The target is cytokinin riboside 5'-monophosphate phosphoribohydrolase from Cuscuta australis, and the starting design is a helical minibinder of 84 residues.

Target sequence: MEGTSRTLPYTIRFAGLLGSHSLGRNPKFMATAVDLGRELMRRRISLASGGGNQHGGGYGPTYGVEHTVSSNYYKYFEMNHAVEAFIILPGGVDTMEGLFTLISWASEGLHNRPIGLLNIDGYFNNLLKFLDDAVRQNFMASSQRKLFISSFFVDELLDKLEFAKAFPSPGAGYDEFANPERLDPELHL

Starting design: MDFDFEEYKEDYPDEYEDAKDFLKSLAEVDEGKEEIEEYKDGDEEARQVLKVIARMYLGGVEDEDDEEEVADKIIDEVLEELDE

All complexes described here are modeled, and all binding outcomes are predictions from those models rather than measurements.

The binder sits against a target helix spanning Pro27 to Met41 and reaches the neighboring loops. Binder Ser25, Leu26, Val29 and Glu31 cover the first turns of this helix, while Val49, Val52, Ile53 and Met56, from the binder's fourth helix, cover its middle and far end. Binder Glu34 and Glu35 form salt bridges with target Arg38. Each variant is built on and compared with the baseline, the best design up to that point.

## Variant 1: E68N

Binder Glu68, in helix 5, has no persistent contact with the target. The predicted change in binding for E68N is negligible, and the baseline stands. Asn68 also stays clear of the target, which probably explains why removing the charge matters little.

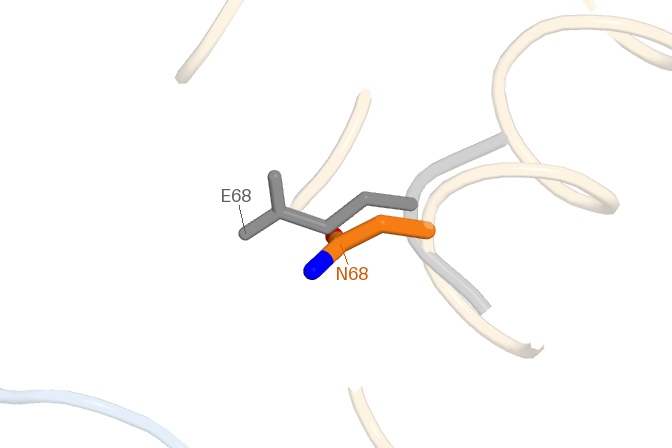
E68N, with the old side chain gray and the new one orange; target residues, blue in other close-ups, are too distant to appear. Only one of the repeated predictions is pictured each time, with dashes for its possible hydrogen bonds; the text follows the consensus of the predictions, so the two can differ.

## Variant 2: E31Y

Binder Glu31, in helix 3, rests against target Ala31 and Val34. Introducing E31Y gives a large decline in predicted binding, and the mutation is discarded. The variant cannot be placed reliably on the target. A rigid aromatic ring may be too bulky for a position so close to the target helix.

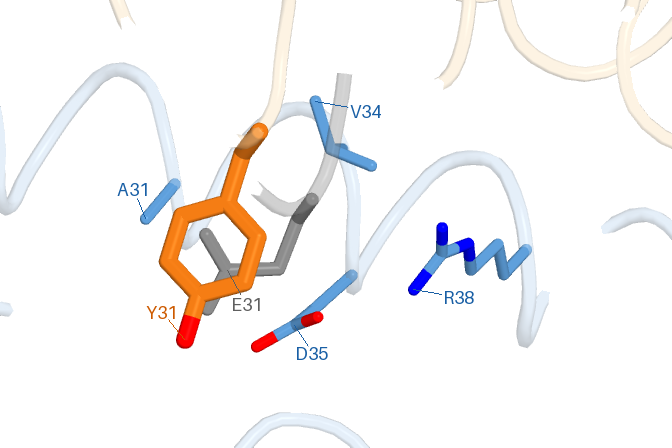
E31Y beside target Ala31, Val34, Asp35 and Arg38.

## Variant 3: E15R+F22Y+E62Y

In binder helix 2, Glu15 contacts target His55 and Phe22 contacts target Leu23; the backbone of binder loop residue Glu62 hydrogen-bonds to target Ser49. Applied to the baseline, E15R+F22Y+E62Y is predicted to be roughly binding-neutral and is not retained.

Tyr22 lies against target Leu23, Arg25 and Met30, but Arg15 and Tyr62 only graze target Asn53 and Ser49, respectively, and binder Met56 loses target Ala33. Gains and losses may cancel, although the individual effects cannot be separated.

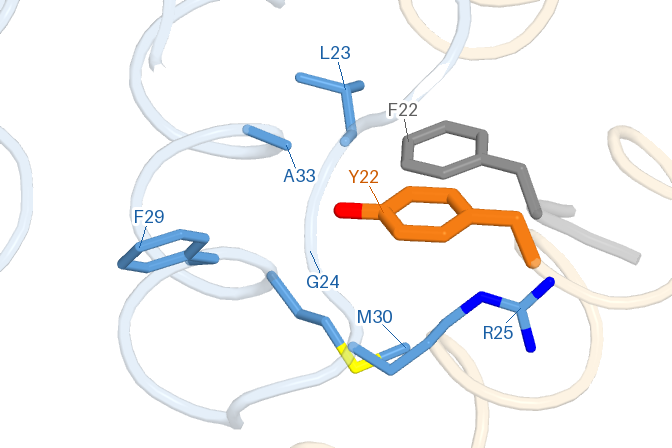
F22Y among target residues including Leu23, Arg25 and Met30.

## Variant 4: E31F

Phenylalanine replaces binder Glu31, the neighbor of target Ala31 and Val34. When E31F is introduced, the modeled complex is much weaker, so the baseline is unchanged. No dependable binding arrangement emerges. Because phenylalanine fares like tyrosine, the ring is a likelier cause than the hydroxyl group.

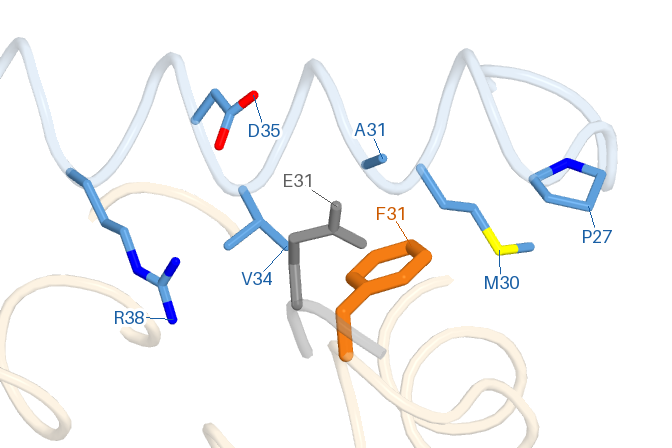
E31F with nearby target residues, including Met30, Ala31, Val34 and Arg38.

## Variant 5: D63E

Asp63, in a binder loop, makes marginal contact with target Ser49. For D63E, computed binding is essentially unchanged, and aspartate stays. The longer Glu63 finds no lasting partner, while binder Met56 loses target Ala33 and binder Glu62 loses its hydrogen bond to target Ser49. These particular contacts appear to contribute little.

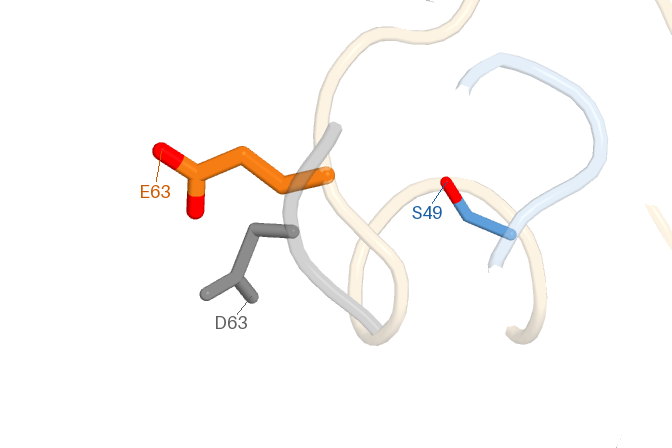
D63E near target Ser49.

## Variant 6: V49D

Binder Val49, in helix 4, nestles against target Gly37, Arg38 and Met41. Introducing V49D brings a steep fall in predicted binding, and valine is kept. The model yields no reliable placement. Glycine leaves a shallow hollow on the target helix that suits a nonpolar group, and burying a carboxylate there probably costs more than the nearby arginine can repay.

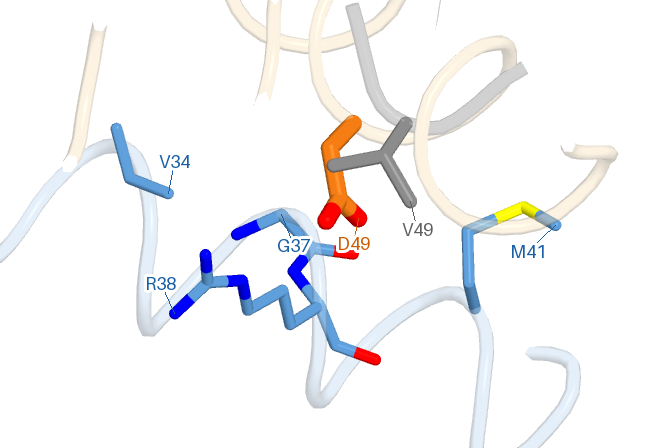
V49D laid onto the earlier design's pose, with target Val34, Gly37, Arg38 and Met41.

## Variant 7: M56K

Binder Met56, also in helix 4, reaches target Leu17, Ala33 and Leu36. Applied to the baseline, M56K strongly disfavors predicted binding and is rejected. Its position on the target is too uncertain to assign contacts. Lysine is long and flexible like methionine, so the likely problem is its charge, which this hydrophobic patch would stabilize poorly.

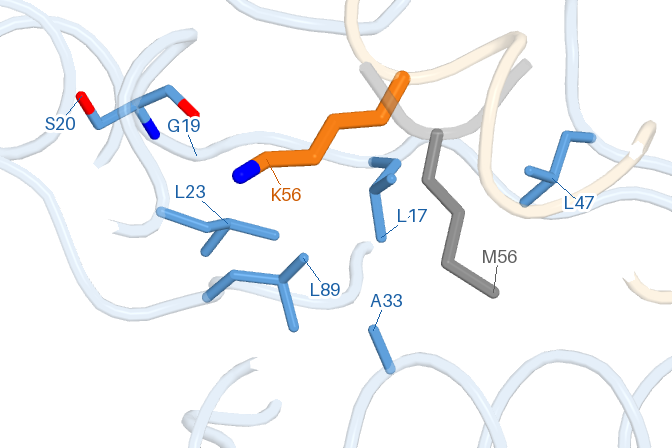
M56K laid onto the earlier design's pose, with target residues including Leu17, Leu23, Ala33 and Leu47.

## Variant 8: V52I

Val52, in binder helix 4, touches target Gly37, Leu40 and Met41. When V52I is introduced, the complex is predicted to be tighter, and this variant becomes the baseline.

Ile52 meets the same residues, and its extra carbon plausibly fills the space beside target Gly37 more completely. Binder Glu45 also gains contact with target Met41, and binder Glu62 forms a salt bridge with target Lys75; either may contribute.

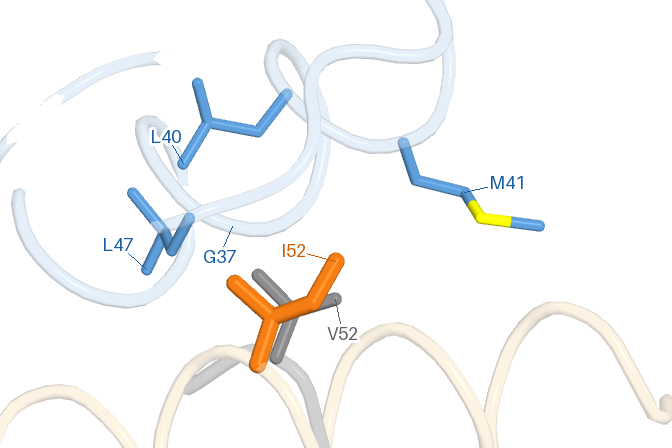
V52I against target Gly37, Leu40, Met41 and Leu47.

## Variant 9: E67F

In the new baseline, Glu67 of binder helix 5 lies against target Ser49 and hydrogen-bonds to the backbone of target Gly50. The predicted effect of E67F is a decrease in binding, so it is not carried forward.

Phe67 holds no stable contact, suggesting that this loop is better served by a polar partner. Among other shifts, the salt bridge to target Lys75 disappears, and binder Arg55 trades its hydrogen bond to the target Leu47 backbone for simple packing.

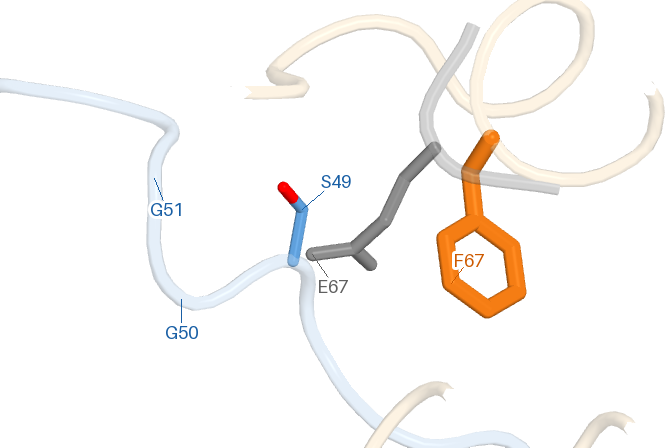
E67F beside target Ser49, Gly50 and Gly51.

## Variant 10: E31P+Y57M+G59V

Binder Glu31 contacts target Ala31 and Val34, Tyr57 in binder helix 4 contacts target His21, and binder loop residue Gly59 brushes target Gly52. Introducing E31P+Y57M+G59V improves predicted binding, and all three mutations enter the baseline.

Pro31 preserves the glutamate's packing and adds a hydrogen bond from its backbone to target Arg38. Met57 remains against target His21, which Val59 lightly touches. Target Ala33 gains binder Phe22 as a partner and loses binder Met56. Compact proline may fit where aromatic rings do not, but no single mutation can be credited with the gain.

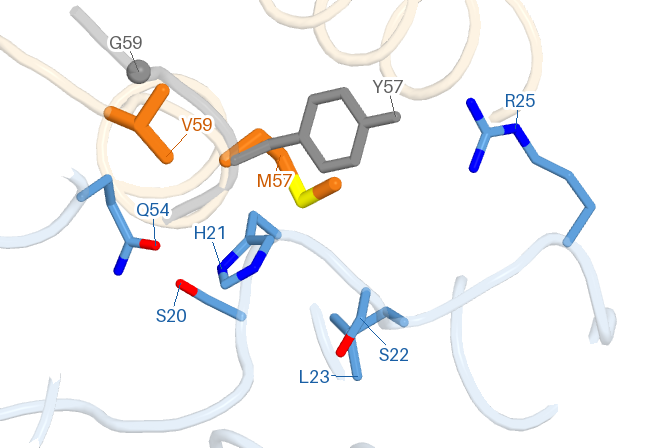
Y57M and G59V near target residues including Ser20, His21, Leu23 and Gln54.

## Variant 11: G32A

Binder Gly32, in helix 3, is just within reach of target Val34. Applied to the baseline, G32A disfavors modeled binding and is dropped.

Ala32 still only skims Val34. Binder Met56 regains target Ala33, but binder Val29 loses target Pro27, and binder Pro31 loses its hydrogen bond to target Arg38. The added methyl group may disturb a local backbone geometry that glycine permits.

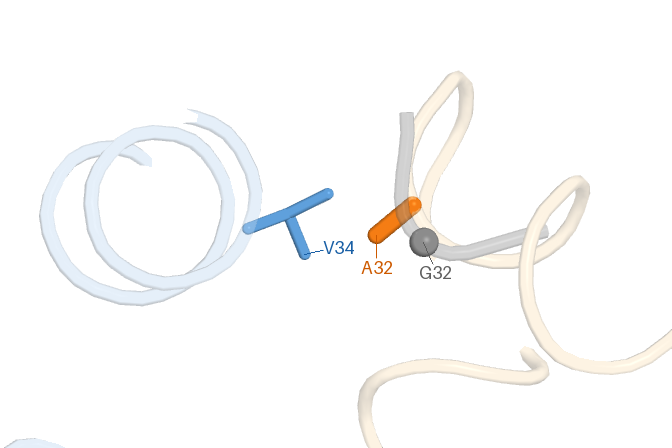
G32A next to target Val34.

## Variant 12: E62P

Binder Glu62 hydrogen-bonds through its backbone to target Ser49. When E62P is introduced, the modeled complex is about as tight as before, and the baseline holds. Pro62 lacks that bond and grazes target Gly51 and Gly52, while binder Ser25 gains a hydrogen bond to target Arg25. The lost bond seems either minor or compensated.

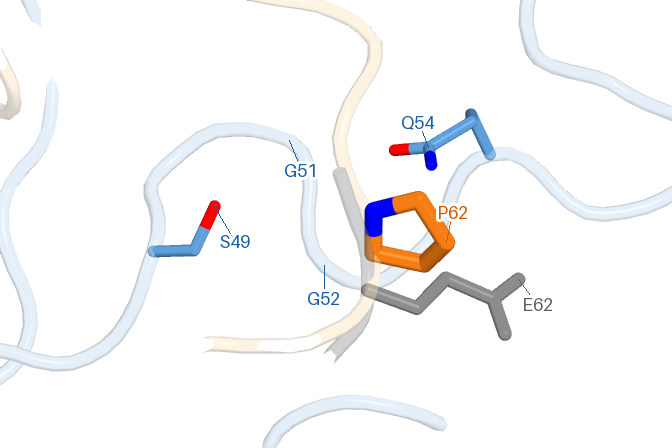
E62P with target Ser49, Gly51, Gly52 and Gln54.

## Variant 13: V29F+E62L+D63N

All three positions lie in binder loops: Val29 sits on target Pro27 and Met30, while Glu62 bonds through its backbone to target Ser49, which Asp63 brushes. For V29F+E62L+D63N, computed binding decreases, and the set is discarded.

Phe29 has no sustained target contact, and Leu62 and Asn63 only skim the target loop around Ser49. Lost valine packing is a plausible cause, since other changes at binder positions 62 and 63 are tolerated, but V29F is not tested alone.

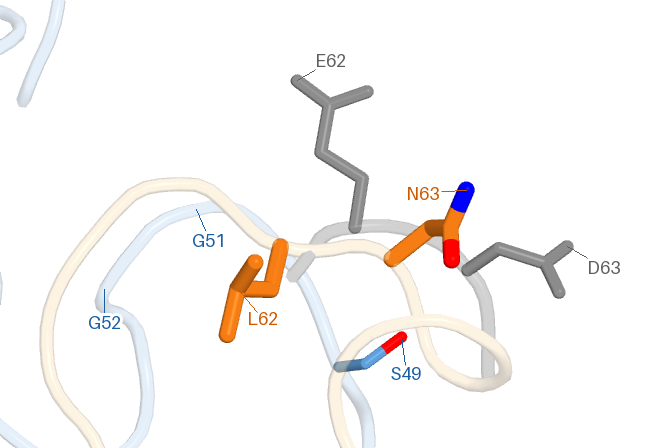
E62L and D63N near target Ser49, Gly51 and Gly52.

## Variant 14: V59I

Binder loop residue Val59 makes glancing contact with target His21. Introducing V59I produces no appreciable shift in predicted binding, and valine remains. Ile59 settles more fully against His21, but binder Ile52 loses target Leu40, so any local benefit may be small or offset.

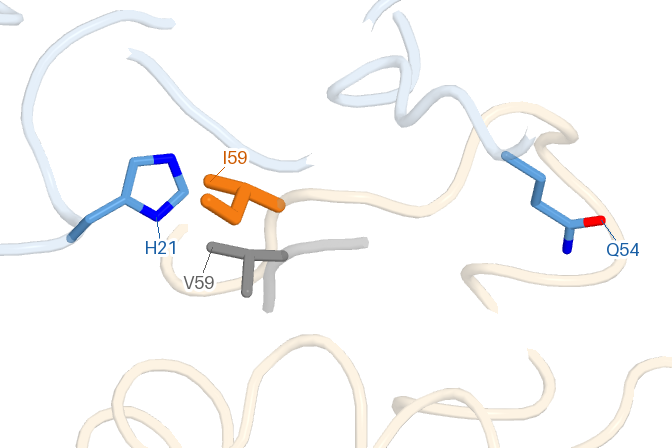
V59I beside target His21 and Gln54.

## Variant 15: D63E

Binder Asp63 still lies at the fringe of target Ser49. Applied to the present baseline, D63E is again about neutral for predicted binding and is not adopted. Glu63 makes the same faint contact, consistent with a peripheral position where side-chain length matters little.

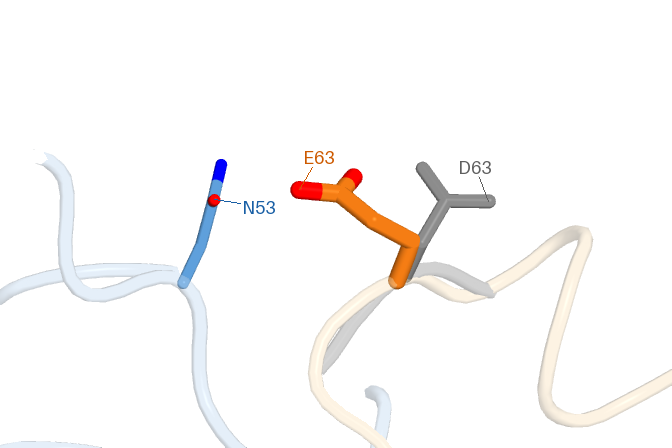
D63E near target Asn53, with the old binder laid onto the new pose.

## Variant 16: I53V

Ile53, in binder helix 4, presses against target Ala33 and Val34. When I53V is introduced, the predicted complex is tighter, and the mutation is kept.

Val53 retains only Ala33. Binder Met56 also regains that alanine and binder Asp18 forms a salt bridge with target Arg25, although binder Ile52 loses target Leu40. Trimming the side chain may relieve crowding and let the surrounding residues seat better.

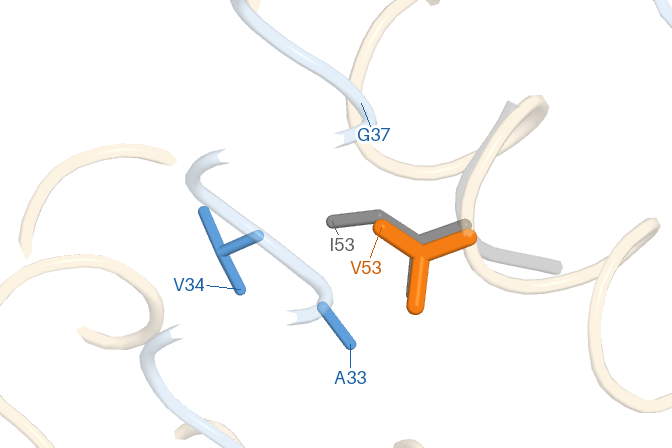
I53V facing target Ala33, Val34 and Gly37.

## The final design and the target's preferences

The best design is variant 16, which carries E31P+V52I+I53V+Y57M+G59V. Its predicted binding is far better than that of the starting design, and its interface is modeled with confidence.

Final design: MDFDFEEYKEDYPDEYEDAKDFLKSLAEVDPGKEEIEEYKDGDEEARQVLKIVARMMLVGVEDEDDEEEVADKIIDEVLEELDE

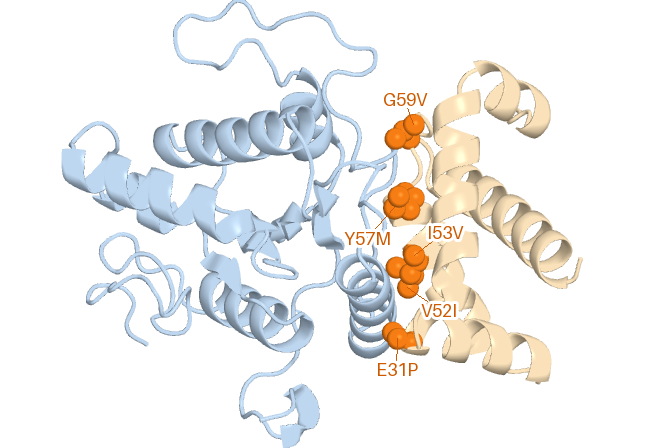
The final complex, with the target pale blue, the binder pale orange and side chains that differ from the start as orange spheres.

The predictions favor a closely fitted nonpolar face against the target helix. Binder Val49 and Ile52 cover target Gly37 and Met41, binder Val53 meets target Ala33, and binder Met56 extends to target Leu17 and Leu36. The preferred size depends on position, with isoleucine favored over valine at 52 and the reverse at 53. Binder Phe22, Leu26 and Val29 continue this surface around target Met30, followed by compact Pro31 and Gly32. Binder Met57 and Val59 cover target His21, although their benefit is seen only together with Pro31.

Polar contacts border this face in the model. Binder Asp18 and Asp21 pair with target Arg25, binder Glu34 and Glu35 pair with target Arg38, and binder Arg55 bonds to the target Leu47 backbone. Glutamate is preferred to phenylalanine at binder position 67, whereas the single mutations tried at 62, 63 and 68 make little difference.

The predictions most strongly disfavor charge at binder positions 49 and 56 and aromatic rings at 31. They also argue against enlarging binder Gly32 and, less certainly, against a bulky ring at 29.